Nanobody design against a HicB-like antitoxin

The target was a HicB-like antitoxin of a bacterial toxin-antitoxin system from Paracoccaceae.

Target sequence: MEYIYSVLIDKNSGSWTARCPAMEEFGARTGGETKEEALTHLHGILLMILLDLEEKELAIPTDKMVLNGAKITINTGTE

Starting nanobody, numbered sequentially along the chain: QVQLQESGGGLVQAGGSLTLSCAVSGLTSSVRVNGWFRQAPGKEREFVAAITRRSGSTYYTDSVKGRFTISRDNAKNTVFLQMNSLKPEDTAVYYCAAYDNNGYDFGEPGPGKIYWGQGTQVTVSS

All structures and outcomes described here were computed predictions about the binding interface, and none was measured.

The first round put isoleucine in place of the nanobody's Thr52 and leucine in place of Ile114. The pair was predicted to be neutral, so the starting design remained the reference. Ile52 gave up threonine's hydrogen bond to target Glu55 but reached Leu51, while binder Tyr59 picked up a bond to that glutamate, possibly compensating. Leu114 covered target Gly44, Ile45 and Met48 as isoleucine had.

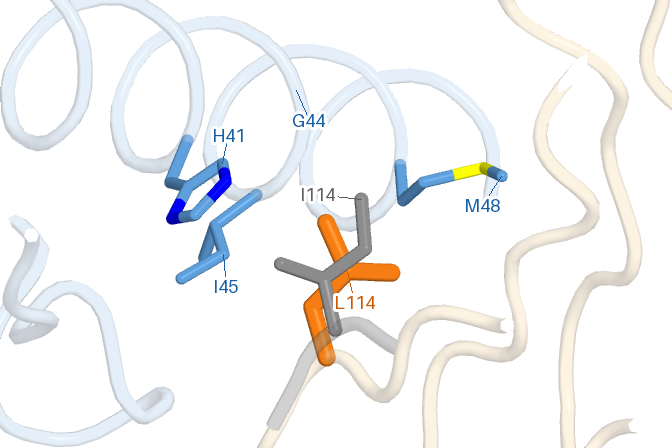
Leucine in place of Ile114 near target Gly44, Ile45 and Met48, with the old side chain gray, the new one orange and target residues blue. Here and below, any dashes link polar atoms that lie close in one sampled model; the discussion ignores those that don't recur across predictions.

Round two combined isoleucine in place of Ala50 with aspartate in place of Tyr99. Predicted affinity decreased sharply, and the pair was dropped. In CDR3, Tyr99 had lain against target Met48 and Ile49 and hydrogen-bonded to the Phe26 backbone. The variant could not be placed reliably. A charge in that greasy patch was a plausible cause, although extra bulk at position 50 may also have mattered.

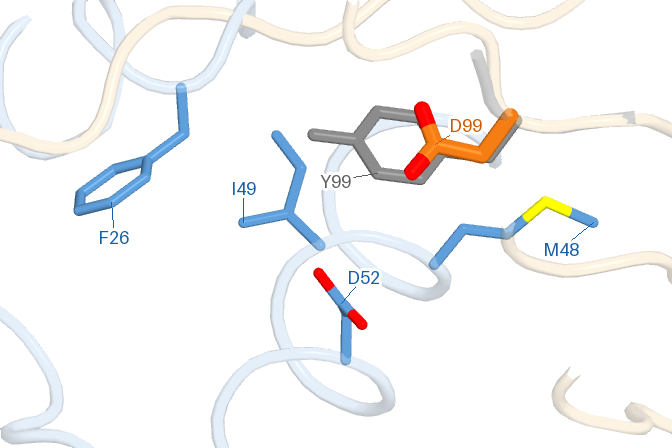
Aspartate in place of Tyr99, overlaid on the earlier pose beside target Phe26, Met48, Ile49 and Asp52.

With lysine in place of Tyr59 and arginine in place of Pro111, the third variant outperformed the reference in silico and replaced it. In CDR2, Tyr59 had rested on target Leu51 and Thr78. Lys59 instead met Leu47 and Thr76 and hydrogen-bonded to the Asn75 backbone, a role suited to a long, flexible chain with a polar tip. Position 111 only grazed target Glu25 with either residue.

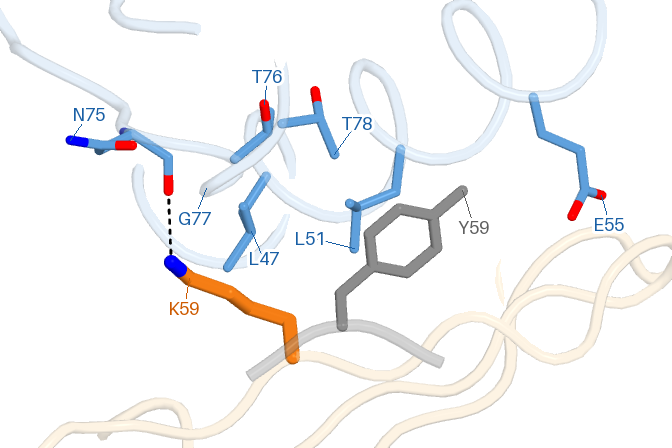
Lysine in place of Tyr59 among target Leu47, Leu51, Asn75, Thr76 and Thr78.

Phenylalanine in place of Tyr99 and threonine in place of Gly112 came next. They were expected to hurt and were not kept. Lacking a hydroxyl, Phe99 lost the bond to the target's Phe26 backbone, though it still touched Met48, Ile49 and Asp52. Thr112 leaned on target Phe26 but lost glycine's backbone hydrogen bond with Glu25. Either loss could have been responsible.

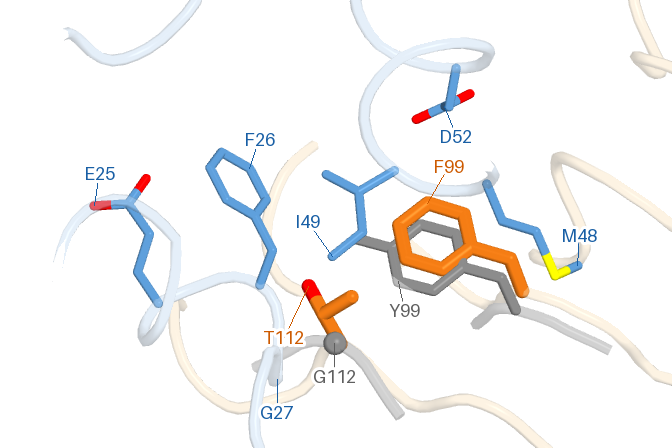
Phenylalanine in place of Tyr99 and threonine in place of Gly112, near target Glu25, Phe26, Met48 and Ile49.

Round five introduced leucine in place of both Val33 and Tyr104. This was predicted to be deleterious, and the reference stood. Leu33, in CDR1, added target Leu51 to valine's contacts with Met48 and Asp52. In CDR3, however, Tyr104 had spread across target Phe26, Leu53, Lys56 and Leu58, and the smaller leucine held none of them steadily, which may have outweighed that gain.

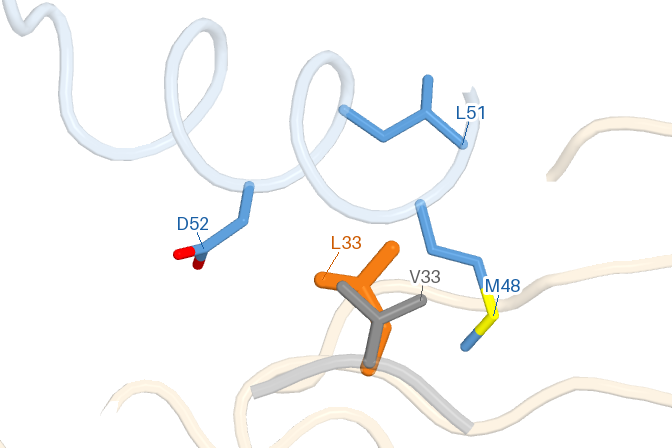
Leucine in place of Val33 beside target Met48, Leu51 and Asp52.

The sixth round tested glycine in place of Asn102 alone. Predicted affinity increased, making this the new reference. Neither residue made lasting contact with the target, and binder Arg54 merely came near the similarly charged target Lys56, so the contacts did not explain the gain. Glycine's backbone freedom may have helped CDR3 settle.

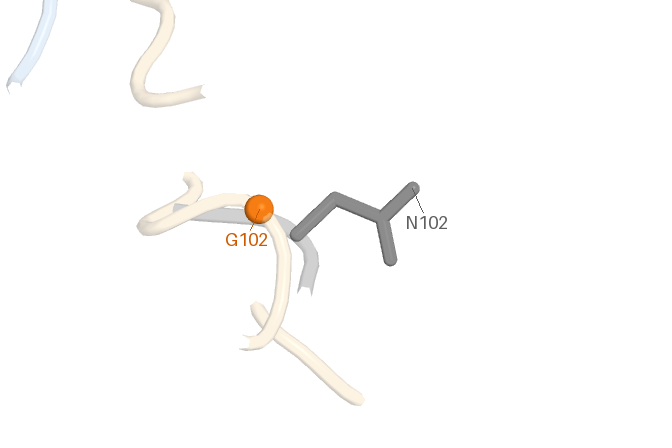
Glycine in place of Asn102, with no target residue close enough to be drawn.

Histidine in place of Arg53, together with tyrosine in place of Arg111, was predicted to be harmless but no improvement, and was left behind. Position 53 only brushed target Glu55 before and after. Tyr111 exchanged a backbone hydrogen bond with target Glu25 for packing against it. Neither arginine's charge appeared essential, even beside these acidic residues.

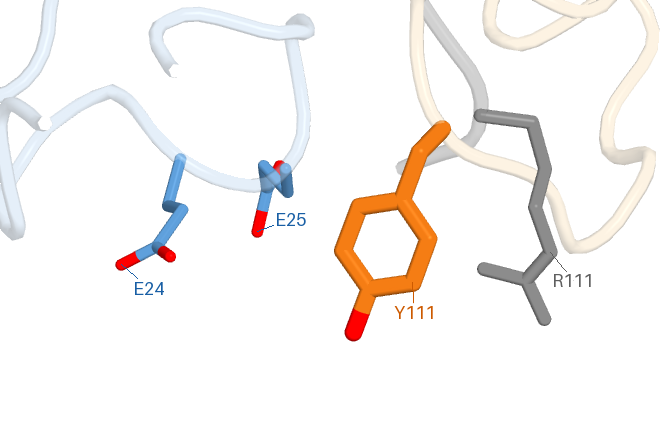
Tyrosine in place of Arg111 next to target Glu24 and Glu25.

Round eight placed two substitutions in CDR1, lysine in place of Arg32 and alanine in place of Val33. The variant underperformed severely in silico and was discarded. Lys32 sat much as arginine had, against target Asp52 and near Lys56. Ala33 lost valine's packing on target Met48 and Asp52, scarcely reaching the methionine. That lost cover seemed the likelier cause, though it was not tested alone.

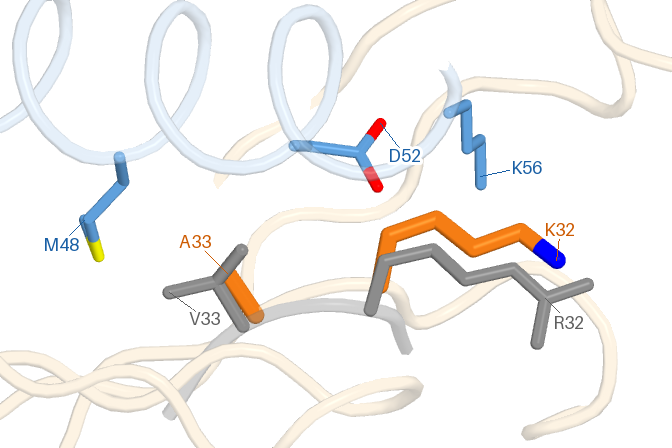
Lysine in place of Arg32 and alanine in place of Val33, with target Met48, Asp52 and Lys56.

The ninth round paired isoleucine in place of Thr52 with asparagine in place of Tyr99. These were predicted to be strongly harmful and were rejected. No trustworthy complex emerged. Since Ile52 had been tolerated in round one, suspicion fell on the loss of the ring that covered target Phe26, Met48, Ile49 and Asp52. Asparagine is uncharged, so charge alone seemed insufficient to explain the trouble at position 99.

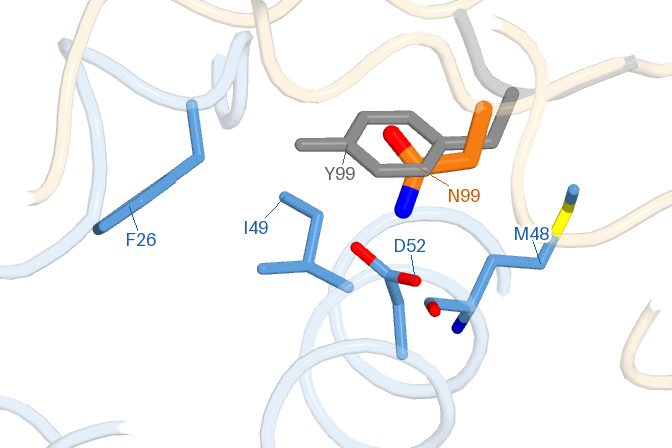
Asparagine in place of Tyr99, with target Phe26, Met48, Ile49 and Asp52.

Round ten used tyrosine in place of Lys59 and aspartate in place of Tyr104. Predicted affinity decreased, leaving the reference unchanged. Tyr59 touched target Leu51 but gave up Leu47 and the bond to the Asn75 backbone. Asp104, short and charged, abandoned the hydrophobic surface of target Phe26, Leu53 and Leu58, lost a hydrogen bond to Asp52, and only skimmed Lys56.

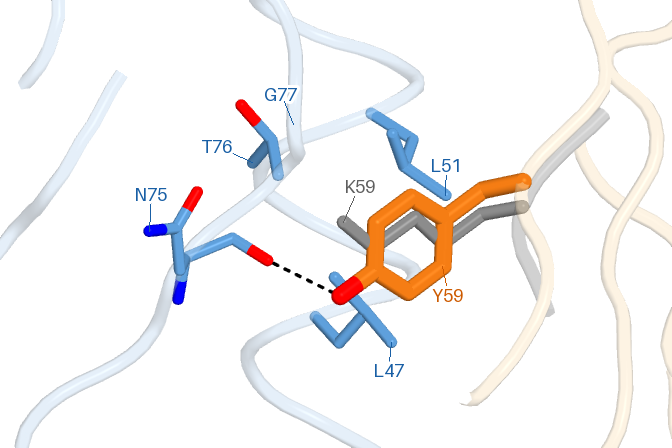
Tyrosine in place of Lys59 near target Leu47, Leu51 and Asn75.

Asparagine in place of Gly56 and tryptophan in place of Tyr104 followed, and were expected to hurt, so neither was retained. Trp104 still covered target Phe26, Leu53 and Leu58, but without tyrosine's hydrogen bond to Asp52. Binder position 56 stayed at the fringe of target Glu55. The cost could have come from the missing bond or from replacing a flexible glycine in CDR2.

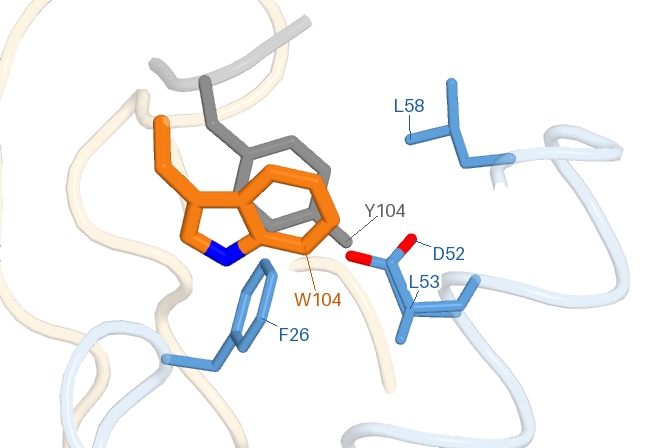
Tryptophan in place of Tyr104 among target Phe26, Asp52, Leu53 and Leu58.

In round twelve, serine in place of Asp100 and phenylalanine in place of Ile114 were predicted to be beneficial, and the variant became the reference. Ile114 had been touching only target Ile45, whereas the broader ring spanned Ile45, Met48 and Ile49 along a hydrophobic helix face. Position 100 had no stable target contact either way. Binder Arg32 gained a salt bridge with target Asp52, while Tyr99 lost its Met48 contact and its bond to the Phe26 backbone. Fuller coverage of the helix was a reasonable explanation, but removing the aspartate may have contributed.

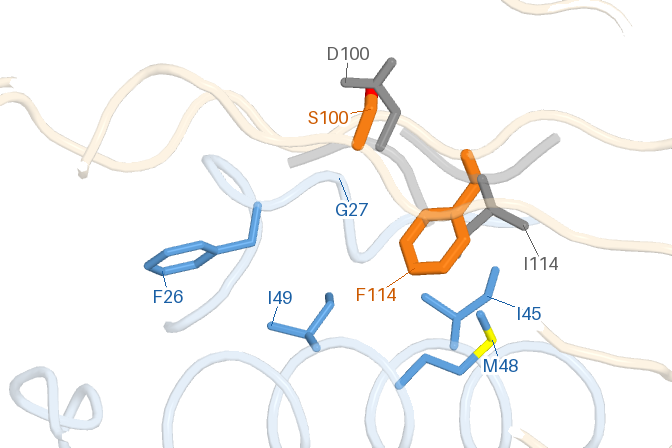
Phenylalanine in place of Ile114 and serine in place of Asp100, with target Ile45, Met48 and Ile49.

Leucine in place of Ser55, the only substitution in round thirteen, was predicted to be neutral and was not adopted. The backbone hydrogen bond to target Glu55 survived, and packing replaced the serine's side-chain bond. Binder Ser57 gained a bond to that glutamate as Arg54 let go, suggesting that CDR2 could hold it in several ways.

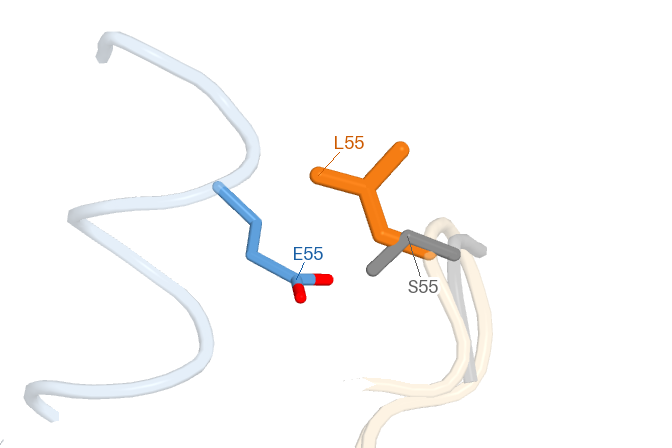
Leucine in place of Ser55 beside target Glu55.

Round fourteen brought lysine in place of Tyr104 and tyrosine in place of Gly110. Predicted affinity was essentially unchanged, and the reference stayed. Lys104 lost the packing on target Phe26, Leu53, Lys56 and Leu58, while Tyr110 hardly met Glu25. Binder Tyr99 regained contact with target Phe26, but that did not readily explain the tolerance. Tyr104 was apparently dispensable in this combination.

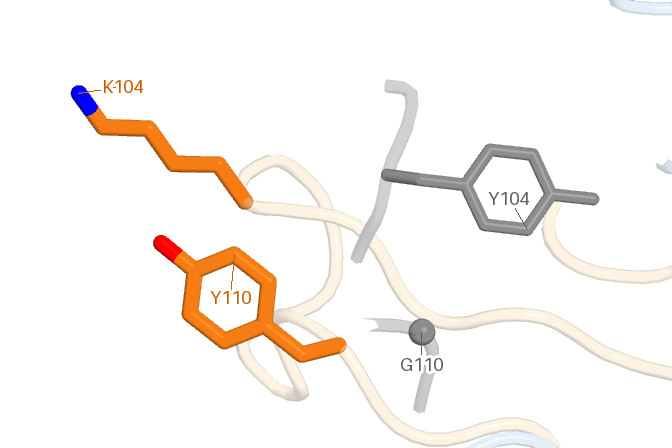
Lysine in place of Tyr104 and tyrosine in place of Gly110, with the old binder overlaid on the new pose and no target residue near enough to draw.

Asparagine in place of Thr52 was tried alone in round fifteen. It underperformed in silico and was set aside. Threonine had packed against target Leu51 and hydrogen-bonded to Glu55. Asparagine bonded to the Leu51 backbone instead, and binder Arg54 lost its hold on the glutamate. Since isoleucine had been tolerated, a branched side chain resting on Leu51 may have mattered more than hydrogen bonding.

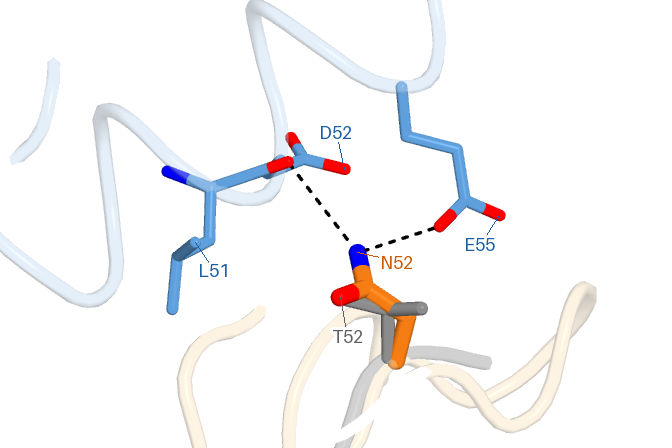
Asparagine in place of Thr52, with target Leu51, Asp52 and Glu55.

The sixteenth round combined tryptophan in place of Arg53 with tyrosine in place of Lys59. The pair was expected to hurt greatly and was not carried forward. Trp53 found no lasting partner. Tyr59 kept target Leu51 and Thr76 and added Gly77 and Thr78, but left Leu47. Binder Arg32 also lost its salt bridge to target Asp52, so the bulky rings may have disturbed the neighboring loop.

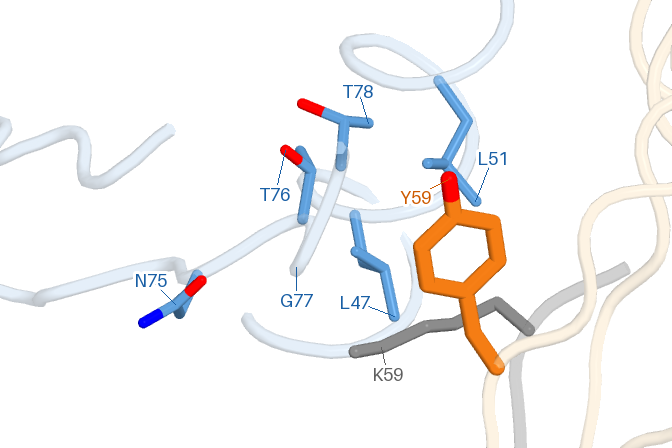
Tyrosine in place of Lys59 among target Leu47, Leu51, Thr76, Gly77 and Thr78.

Glutamine in place of Asn34 and valine in place of Ala50 were predicted to be harmful in round seventeen, and the reference held. Gln34 remained marginal to target Met48, while Val50 now pressed against it. Binder Lys59 lost target Leu51, and Tyr104 lost Leu53, hinting that added bulk here shifted the fit elsewhere.

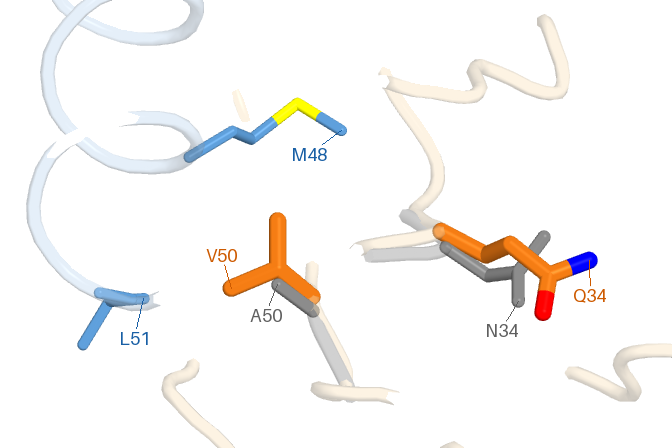
Valine in place of Ala50 and glutamine in place of Asn34, near target Met48 and Leu51.

Round eighteen put serine in place of Gly110 and glycine in place of Phe114. Predicted affinity decreased steeply, and both were discarded. Position 110 stayed peripheral to target Glu25 and Phe26. Gly114 left Ile45, Met48 and Ile49 of the target without the ring's cover, and framework Phe37 lost target His41 and Met48. Emptying this hydrophobic site was the probable cause.

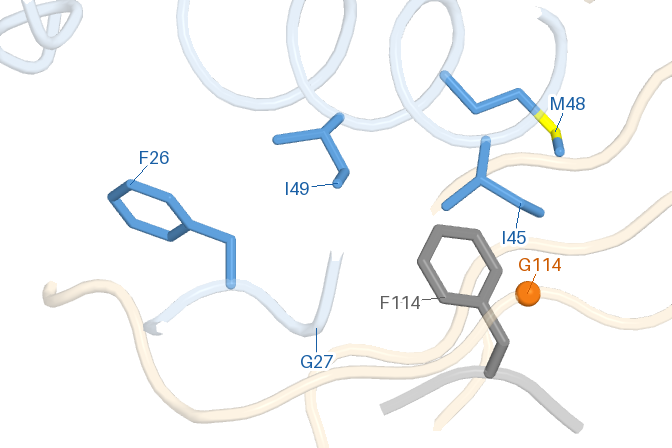
Glycine in place of Phe114, with target Ile45, Met48 and Ile49.

The best design was therefore the reference from round twelve, carrying Lys59, Ser100, Gly102, Arg111 and Phe114. It far outperformed the starting nanobody in silico, with a confidently predicted interface.

Final sequence: QVQLQESGGGLVQAGGSLTLSCAVSGLTSSVRVNGWFRQAPGKEREFVAAITRRSGSTKYTDSVKGRFTISRDNAKNTVFLQMNSLKPEDTAVYYCAAYSNGGYDFGEPGRGKFYWGQGTQVTVSS

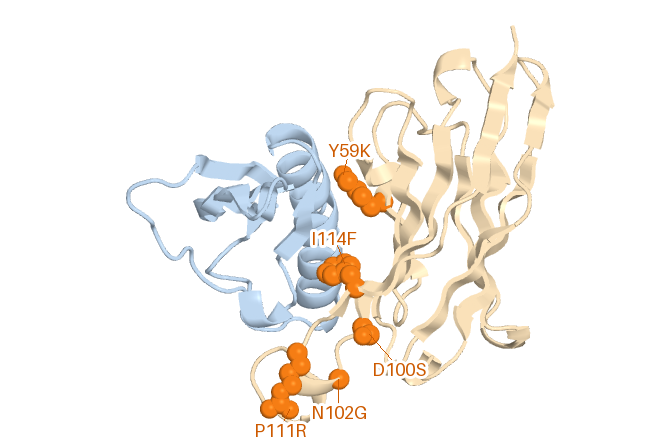
The final complex, with the target pale blue, the binder pale orange and side chains that differ from the start as orange spheres.

Overall, the predictions favored hydrophobic cover for the target helix bearing Ile45, Met48 and Ile49, supplied by the binder's Phe114, Tyr99 and Val33. Framework Phe37, Phe47 and Trp116 extended that cover but were never varied. At the edges, the better models had lysine at binder position 59 reaching target Leu47, a branched residue at 52 beside Leu51 and Glu55, and Arg32 paired with target Asp52. Glycine was favored at binder position 102, and tyrosine at 104 was the safest choice over target Phe26, Leu53 and Leu58, though not indispensable.

The predictions disfavored small polar residues at binder position 99, very small ones at 33 or 114, asparagine at 52, extra bulk at 50 and a return to tyrosine at 59. Apart from the glycine at 102 and the asparagine at 52, these preferences were inferred from paired substitutions or modelled contacts and were correspondingly less certain.